# A helical minibinder against a DUF523 domain-containing protein

The surface this binder covered, on a DUF523 domain-containing protein, was a short strand flanked by helices and loops. Much of it was hydrophobic, with charged and polar groups mixed in. The binder, 73 residues long, met it with its second and fourth helices.

Here is the target: MFLISGCLIGINCKYNGSNNKNREVVELVKKGLAVPFCPEQLGGLPTPRYASEIQQGSGEDVLEGRARVINQIGQDVTENFKRGAEEALKLAKILGTKFAILKSKSPSCGYGKIYDGSFSGVLVNGNGVTAALFLKNGIKVITEKDEIKKSLSFN

And here is the starting binder: NNLSEEERKRRMRERIPELVDRMGPIGLIAMLLHVQVIAGEDEPVTRANLRAKLETLTEEELRTLVAVGEKLV

In silico complex, binder last:
Amino acid sequence: MFLISGCLIGINCKYNGSNNKNREVVELVKKGLAVPFCPEQLGGLPTPRYASEIQQGSGEDVLEGRARVINQIGQDVTENFKRGAEEALKLAKILGTKFAILKSKSPSCGYGKIYDGSFSGVLVNGNGVTAALFLKNGIKVITEKDEIKKSLSFN
Amino acid sequence: NNLSEEERKRRMRERIPELVDRMGPIGLIAMLLHVQVIAGEDEPVTRANLRAKLETLTEEELRTLVAVGEKLV
């Protein structure tokens, strides 16, 4: 049983046609093969909420106390992101999860690329806070940009 | 053994709230999100509206939620 970012299943999406990757993710959840979660909600942030970006660092730097997460109105949400990552890891342990499908570029779930903290659409190399914690604990991470079918076949 | 579909669904609609009542906070959040996805709801599922949302689900959907809920307790 895998963990999937709730954002990938349209929890916060407006009315749109879904793409093939979104339909695959929703079907995994409907079949009980994947459990949705939202690390930002697990960390106590409301829905809806302001967008956030990691400031001058990566999710690893946030976990080590070297960087902060700020939302677009200037509020410091670093502790919410750290708590959300820790709670998501507890959920992964409850389920025995070795594998997660996370939303690309997210300050919580991004893998390989994240926004740079300027709220200007600029990407840098790095992982989100939850992605960083999962990787540190031996949980494999892919995003909706990867070939989900091939990754599931690897079991 | 060979209960009617209506009776099987009724039993699962009772079982799911029982499982939810035994969950810790982490499991509860995951479970309610799962119900939201299966029910196709844009608005959050909560403890207060859970039973109403279960009434619209198919037997297969209810069975999936029981199986997931049993893993989260």
């Amino acid at each position: 049983m895998f963990l999937i970012s709730g954002c990938l299943i349209g929890i916060n999406c407006k009315y749109n046609g879904s793409n093939n990757k979104n339909r695959e993710v929703v079907e995994l959840v409907k079949k009980g093969l994947a459990v949705p979660f939202c690390p930002e909600q697990l960390g106590g942030l409301p829905t809806p909420r302001y967008a956030s970006e990691i400031q001058q660092g990566s999710g690893e730097d946030v976990l080590e106390g070297r960087a902060r997460v700020i939302n677009q109105i200037g509020q410091d949400v670093t502790e919410n992101f750290k708590r959300g990552a820790e709670e998501a890891l507890k959920l992964a342990k409850i389920l025995g999860t070795k594998f997660a499908i996370l939303k690309s570029k997210s300050p919580s779930c991004g893998y390989g690329k994240i926004y740079d903290g300027s709220f200007s659409g600029v990407l840098v190399n790095g992982n989100g806070v939850t992605a960083a914690l999962f990787l540190k604990n031996g949980i494999k991470v892919i995003t909706e940009k990867d070939e989900i079918k091939k990754s599931l076949s690897f079991n | 053994n060979n209960l009617s579909e209506e009776e099987r669904k009724r039993r699962m609609r009772e079982r799911i709230p029982e499982l939810v009542d035994r969950m810790g906070p982490i499991g509860l959040i995951a479970m309610l999100l799962h119900v939201q996805v299966i029910a196709g709801e844009d608005e959050p599922v909560t403890r207060a509206n859970l039973r109403a949302k279960l009434e619209t689900l198919t037997e297969e959907e209810l069975r999936t939620l029981v199986a997931v809920g049993e893993k989260l307790v």

Every structure and every verdict on binding was a prediction from a modelled interface, with nothing measured. Each candidate was made from the current lead, meaning the best design so far, and compared with it.

## Helix 2 and the edge of helix 4

Once I29L and V68H were introduced, the binder became a much weaker one by prediction. Binder I29 had rested against target L42, while binder V68 had only grazed target M1, G32 and V35. The candidate could not be placed reliably, and neither mutation could be blamed alone.

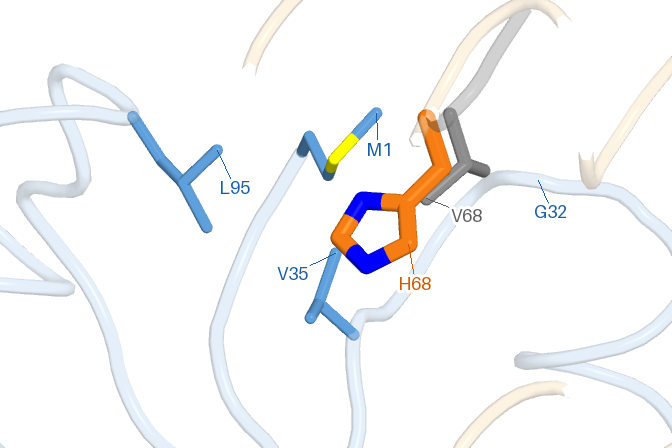
V68H beside target M1, G32, V35 and L95, with the old side chain gray, the new one orange and target residues blue. These views use one predicted model apiece and draw its polar contacts as dashes; the text follows the consensus of the predictions, so the two can differ.

Carrying I29W and T64E, the next candidate was predicted to be weaker than the current lead. A bulky ring replaced the isoleucine touching target L42, and a charge replaced a threonine that skimmed target V29 through G32. With no dependable structure, the cause stayed open.

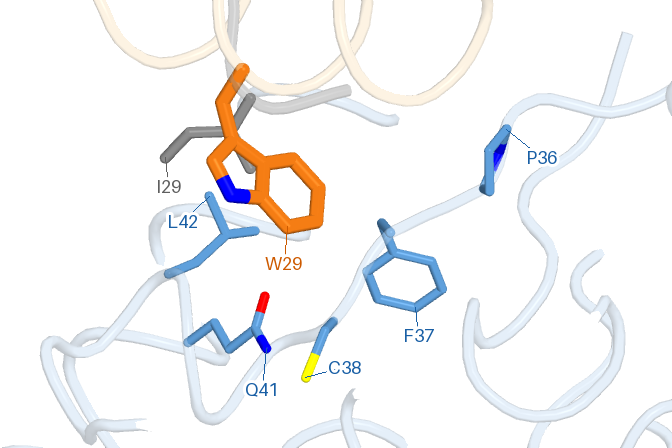
I29W with target P36, F37, C38, Q41 and L42.

With L33I, affinity for the target was expected to decrease sharply. The leucine had sat among target I11, P36 and F37. Isoleucine branches closer to the backbone, which may have spoiled the fit, although its own placement was uncertain.

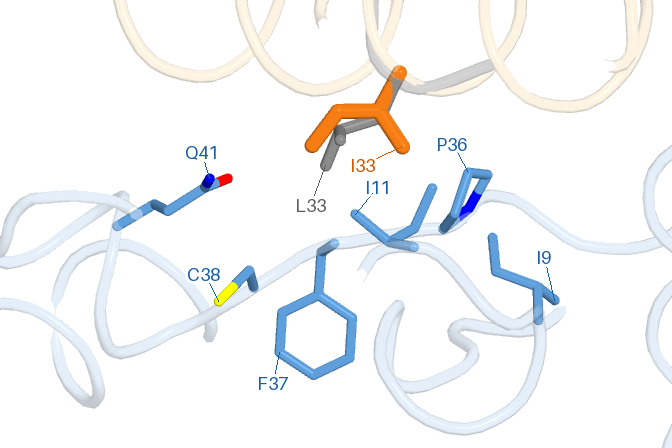
L33I, laid onto the earlier design's pose, near target I11, P36 and F37.

Once Q36W and V68S went in, predicted binding became far weaker. Binder Q36 had leaned on target I11, and binder V68 had lain at the fringe of the site. One side chain grew and the other shrank, but no trustworthy complex emerged to show which mattered.

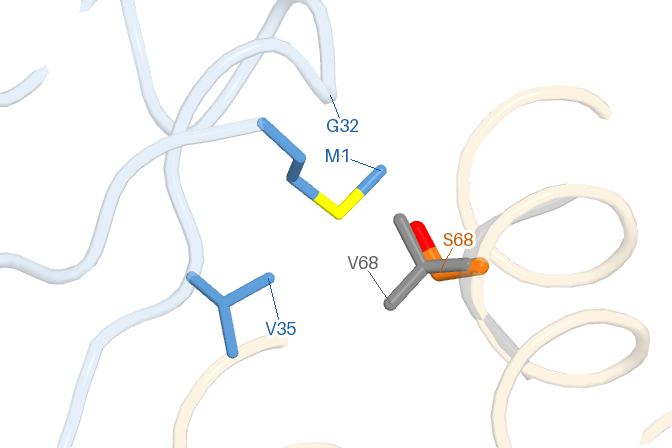
V68S, laid onto the earlier design's pose, near target M1, G32 and V35.

Carrying V37I, the binder was modelled as weaker than the current lead. The valine had nestled against target I9 and V29. The new contacts were unresolved, so crowding by the extra carbon was only a plausible explanation.

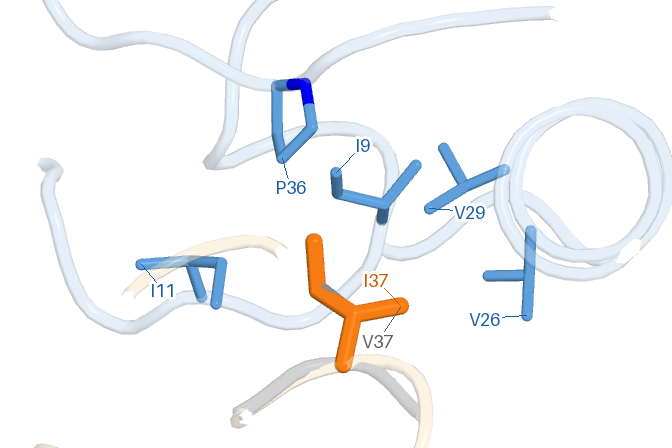
V37I among target I9, I11, V26, V29 and P36.

In the case of H34W, computed affinity decreased. The histidine had hydrogen-bonded to the backbone of target V29 and lain against target V29, V35 and P36. Tryptophan gave no clear binding arrangement, perhaps because its fused rings could not preserve that geometry.

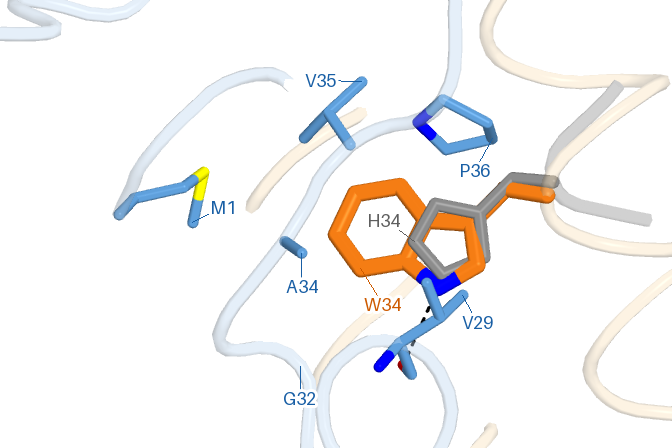
H34W with target V29, G32, A34, V35 and P36.

Once T64V was introduced, the design became a tighter binder in the model. Threonine had merely brushed target V29 through G32, whereas valine settled against target K31. Trading a hydroxyl for a methyl probably suited the hydrocarbon stem of that lysine. This candidate replaced the starting binder as the current lead.

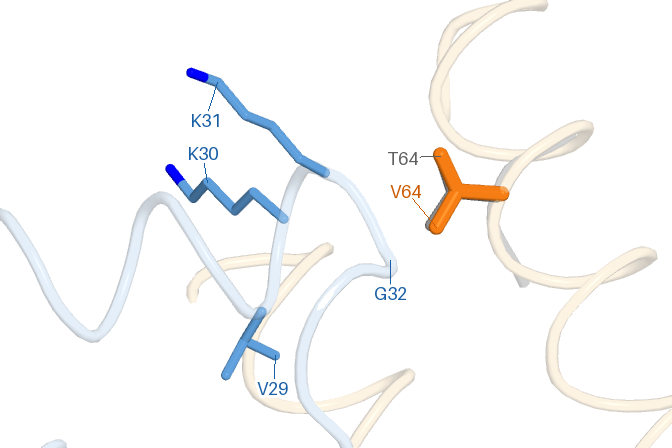
T64V beside target V29, K30, K31 and G32.

## The target's strand and flanking helices

Carrying H34L and K71F, the binder was predicted to be far weaker than the current lead. Leucine could not supply the histidine's hydrogen bond to target V29, and phenylalanine replaced a lysine touching target M1. Either might have hurt, and the modelled complex was too uncertain to say more.

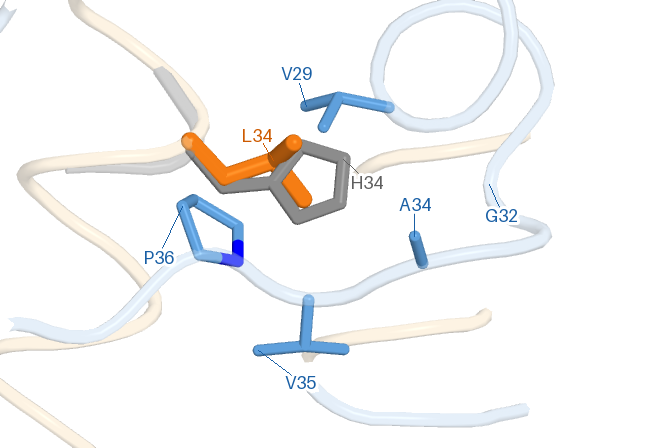
H34L, laid onto the earlier design's pose, near target V29, V35 and P36.

With I26R and V64D, affinity was expected to fall steeply. Binder I26 had contacted target E87, K90 and L91, and binder V64 had contacted target K31. Both mutations put charge where a hydrophobic side chain had been, a possible reason the candidate found no convincing position.

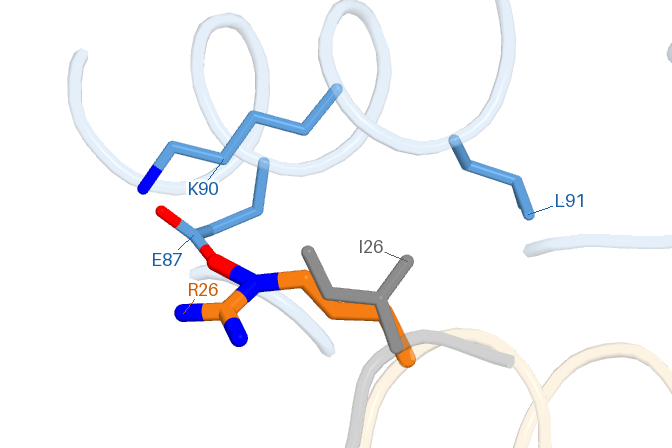
I26R with target E87, K90 and L91.

Once I26V and H34Y were made, predicted binding became tighter. The valine kept target E87 and L91 and exchanged K90 for L42. The tyrosine retained the histidine's contacts, including the hydrogen bond to target V29, and also bonded to the backbone of target A34. That bond was an attractive explanation, but the mutations came together, and both were carried forward alongside T64V.

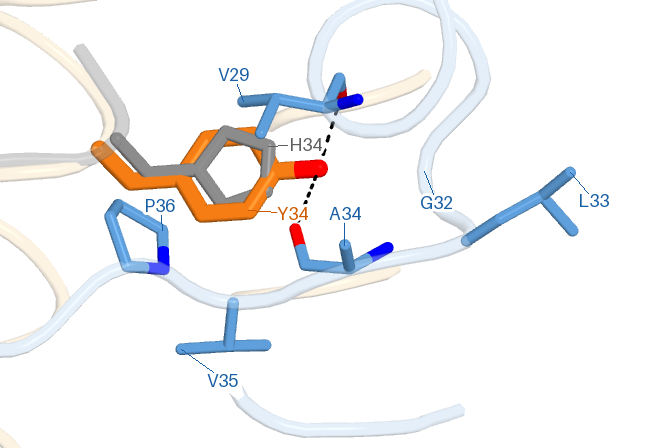
H34Y with target V29, G32, A34, V35 and P36.

Carrying V37A and I38P, the candidate was computed to be much weaker than the current lead. Binder V37 had touched target I9, I11 and V29, and binder I38 had touched target K30. No reliable placement followed. Alanine may have left a gap, and proline, lacking a backbone NH, may have disturbed helix 2.

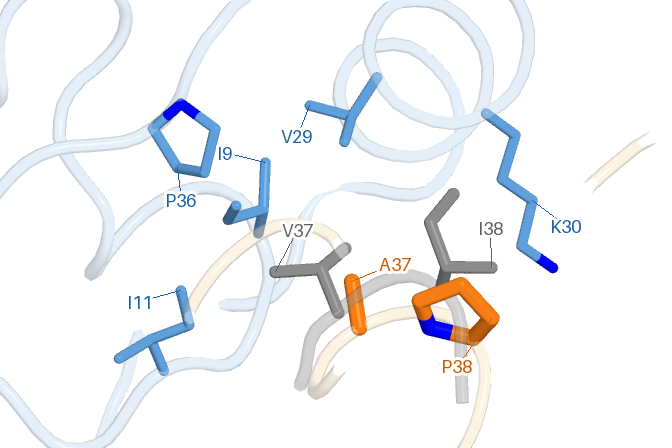
V37A and I38P, laid onto the earlier design's pose, near target I9, I11, V29 and K30.

When L33I was tried in this newer background, predicted affinity decreased. Isoleucine still reached target I11 and P36 but lost target F37. Since leucine and isoleucine have the same atoms, the difference pointed to shape.

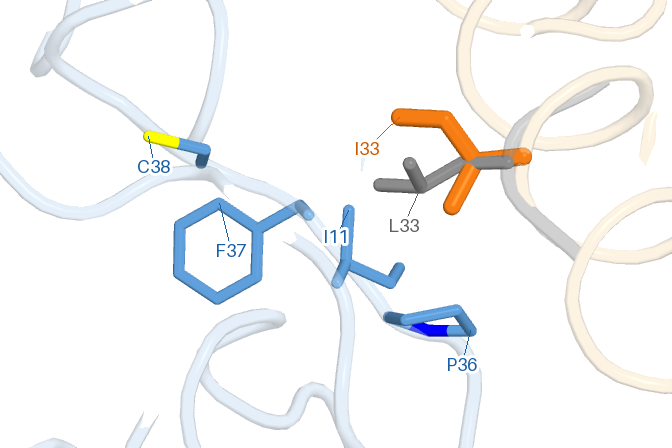
L33I with target I11, P36, F37 and C38.

Once V64D was introduced alone, the binder became far weaker by prediction, with no well-defined complex. Valine had lain against target K31, and you might have expected an acid to pair with that lysine. More likely, the spot favored nonpolar contact and did not repay the cost of stripping water from a carboxylate.

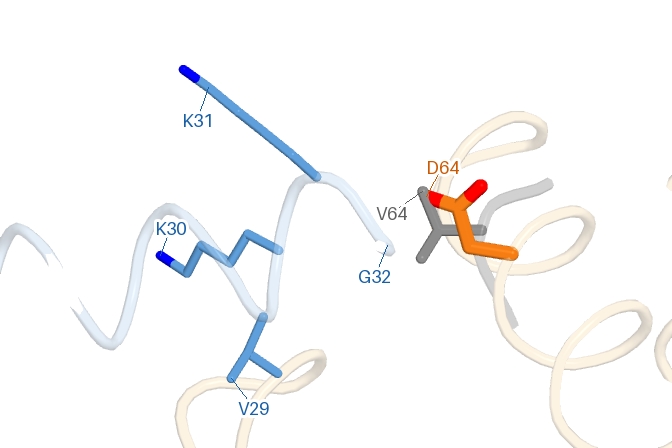
V64D beside target V29, K30, K31 and G32.

## Along the contact face of helix 2

Carrying L33Q and V37S, the binder was expected to be much weaker than the current lead. Glutamine hydrogen-bonded to target Q41 but gave up the leucine's contacts with target I11, P36 and F37. Serine only skimmed target I9, I11 and P36, where valine had fitted closely against I9, I11 and V29. The new bond apparently could not make up for the lost hydrophobic contact.

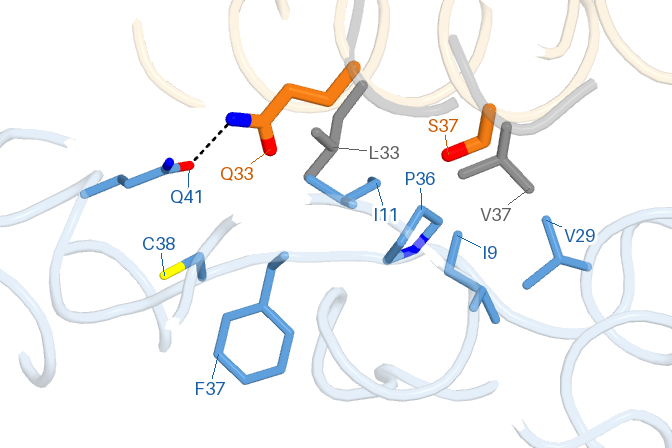
L33Q and V37S with target I9, I11, V29, P36, F37 and Q41.

In the case of V26L, modelled affinity went down. Leucine kept target L42 and E87 but touched K90 in place of L91. Leaving that hydrophobic neighbor may have been the cost.

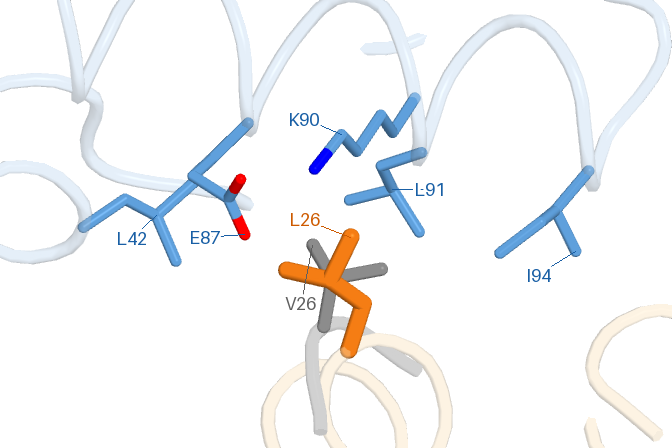
Binder V26L among target L42, E87, K90, L91 and I94.

Once L33V went in, the design became a weaker binder in the model. Like isoleucine, valine held target I11 and P36 and lost F37, even as binder Q36 picked up a contact with target I11. Reaching the target's phenylalanine again seemed to matter.

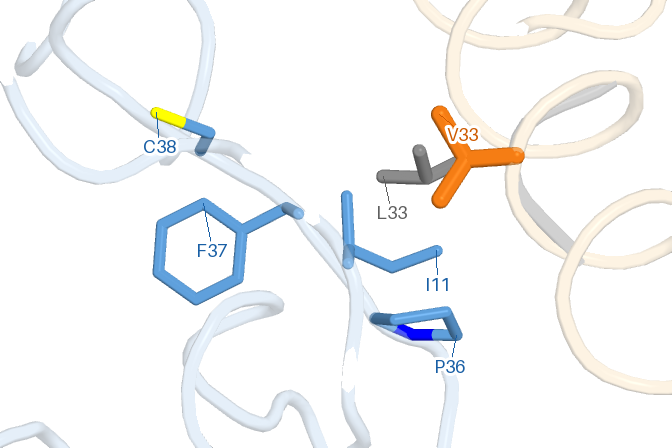
L33V with target I11, P36, F37 and C38.

Carrying Y34A, the candidate was predicted to be weaker than the current lead. Alanine kept only target P36, losing contact with target V29 and V35 and the hydrogen bonds to the V29 and A34 backbone. Binder V68 gained a contact with target M1, evidently too little to replace the tyrosine's ring and hydroxyl.

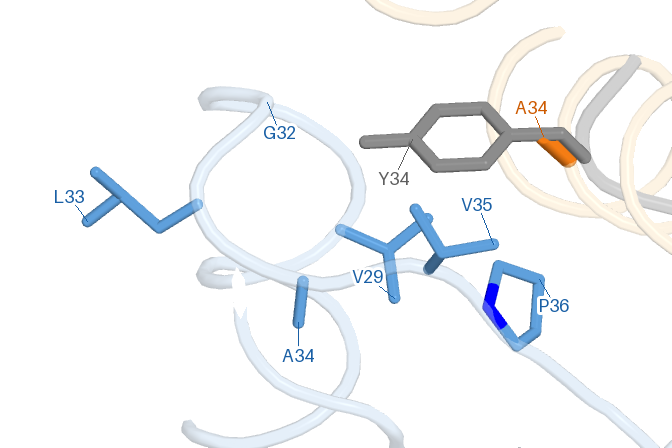
Y34A with target V29, G32, A34, V35 and P36.

With I29H, affinity for the target was expected to increase. Isoleucine had touched only target L42. Histidine kept that contact, reached target F37 and C38, and hydrogen-bonded to the C38 backbone, while binder Y34 gained a bond to the backbone of target G32. A compact ring with polar nitrogens seemed to suit this mix of hydrophobic side chains and accessible backbone, and the candidate became the current lead.

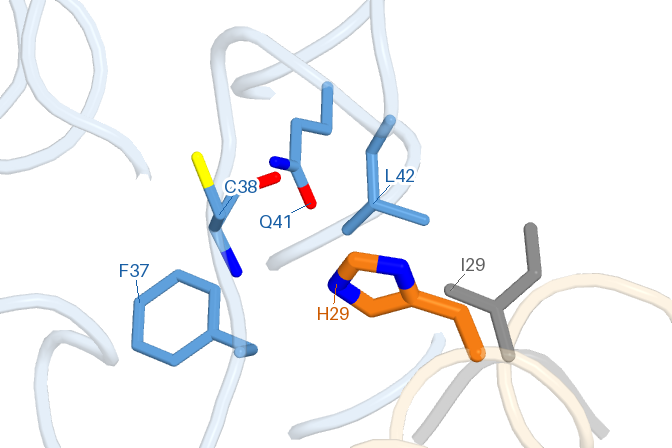
I29H with target F37, C38, Q41 and L42.

Once H29L and V64Y were introduced, predicted binding became far weaker. Leucine kept only target L42. Binder V64 had by then been just grazing the target, and tyrosine there lay against target K30, K31 and G32 and bonded to the K31 backbone. Binder V26, V68 and K71 also gained contacts, with target L42, V35 and L95 respectively. Yet binder Y34 lost its bonds to target V29, G32 and A34. The losses along helix 2 probably outweighed the gains, though neither mutation was isolated.

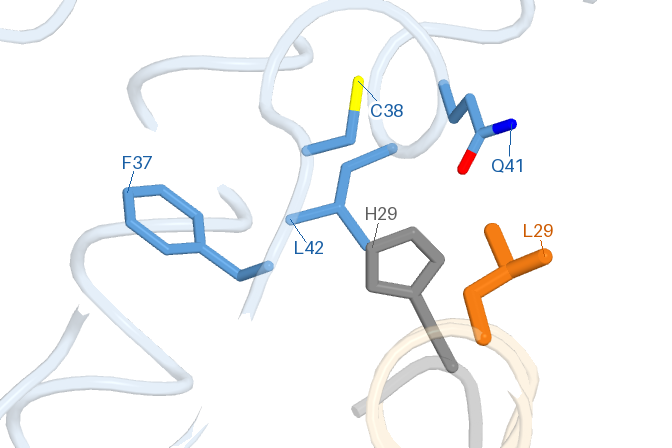
H29L with target F37, C38, Q41 and L42.

## The whole interface

The best design overall carried I26V, I29H, H34Y and T64V. It was predicted to bind far better than the start, with a confidently modelled interface.

Here is its sequence: NNLSEEERKRRMRERIPELVDRMGPVGLHAMLLYVQVIAGEDEPVTRANLRAKLETLTEEELRVLVAVGEKLV

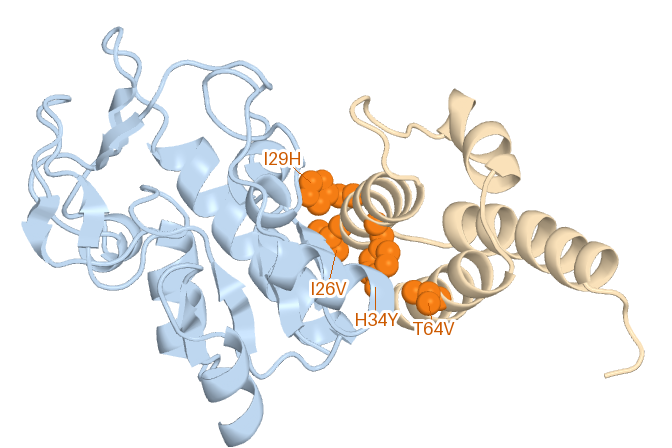
The whole final complex, with the target pale blue, the binder pale orange and the side chains that differ from the start as orange spheres.

So what did this target want? The predictions favored a hydrophobic face on binder helix 2, with leucine at 33 reaching target F37 and valine at 37 fitting against target I9, I11 and V29. Beside them, they favored rings able to hydrogen-bond to the target's backbone: histidine at binder position 29 and tyrosine at 34, although the tyrosine's gain over histidine was never separated from I26V. Valine did better than leucine at binder position 26, and better than threonine or aspartate at 64 on helix 4. Binder A30, Q36, I38, K71 and L72 completed the contact surface.

The predictions argued against isoleucine or valine at binder position 33, isoleucine at 37, tryptophan or alanine at 34, and aspartate at 64. On the less direct evidence of paired mutations, they also discouraged polar side chains at 33 and 37, leucine at 29, and proline in helix 2.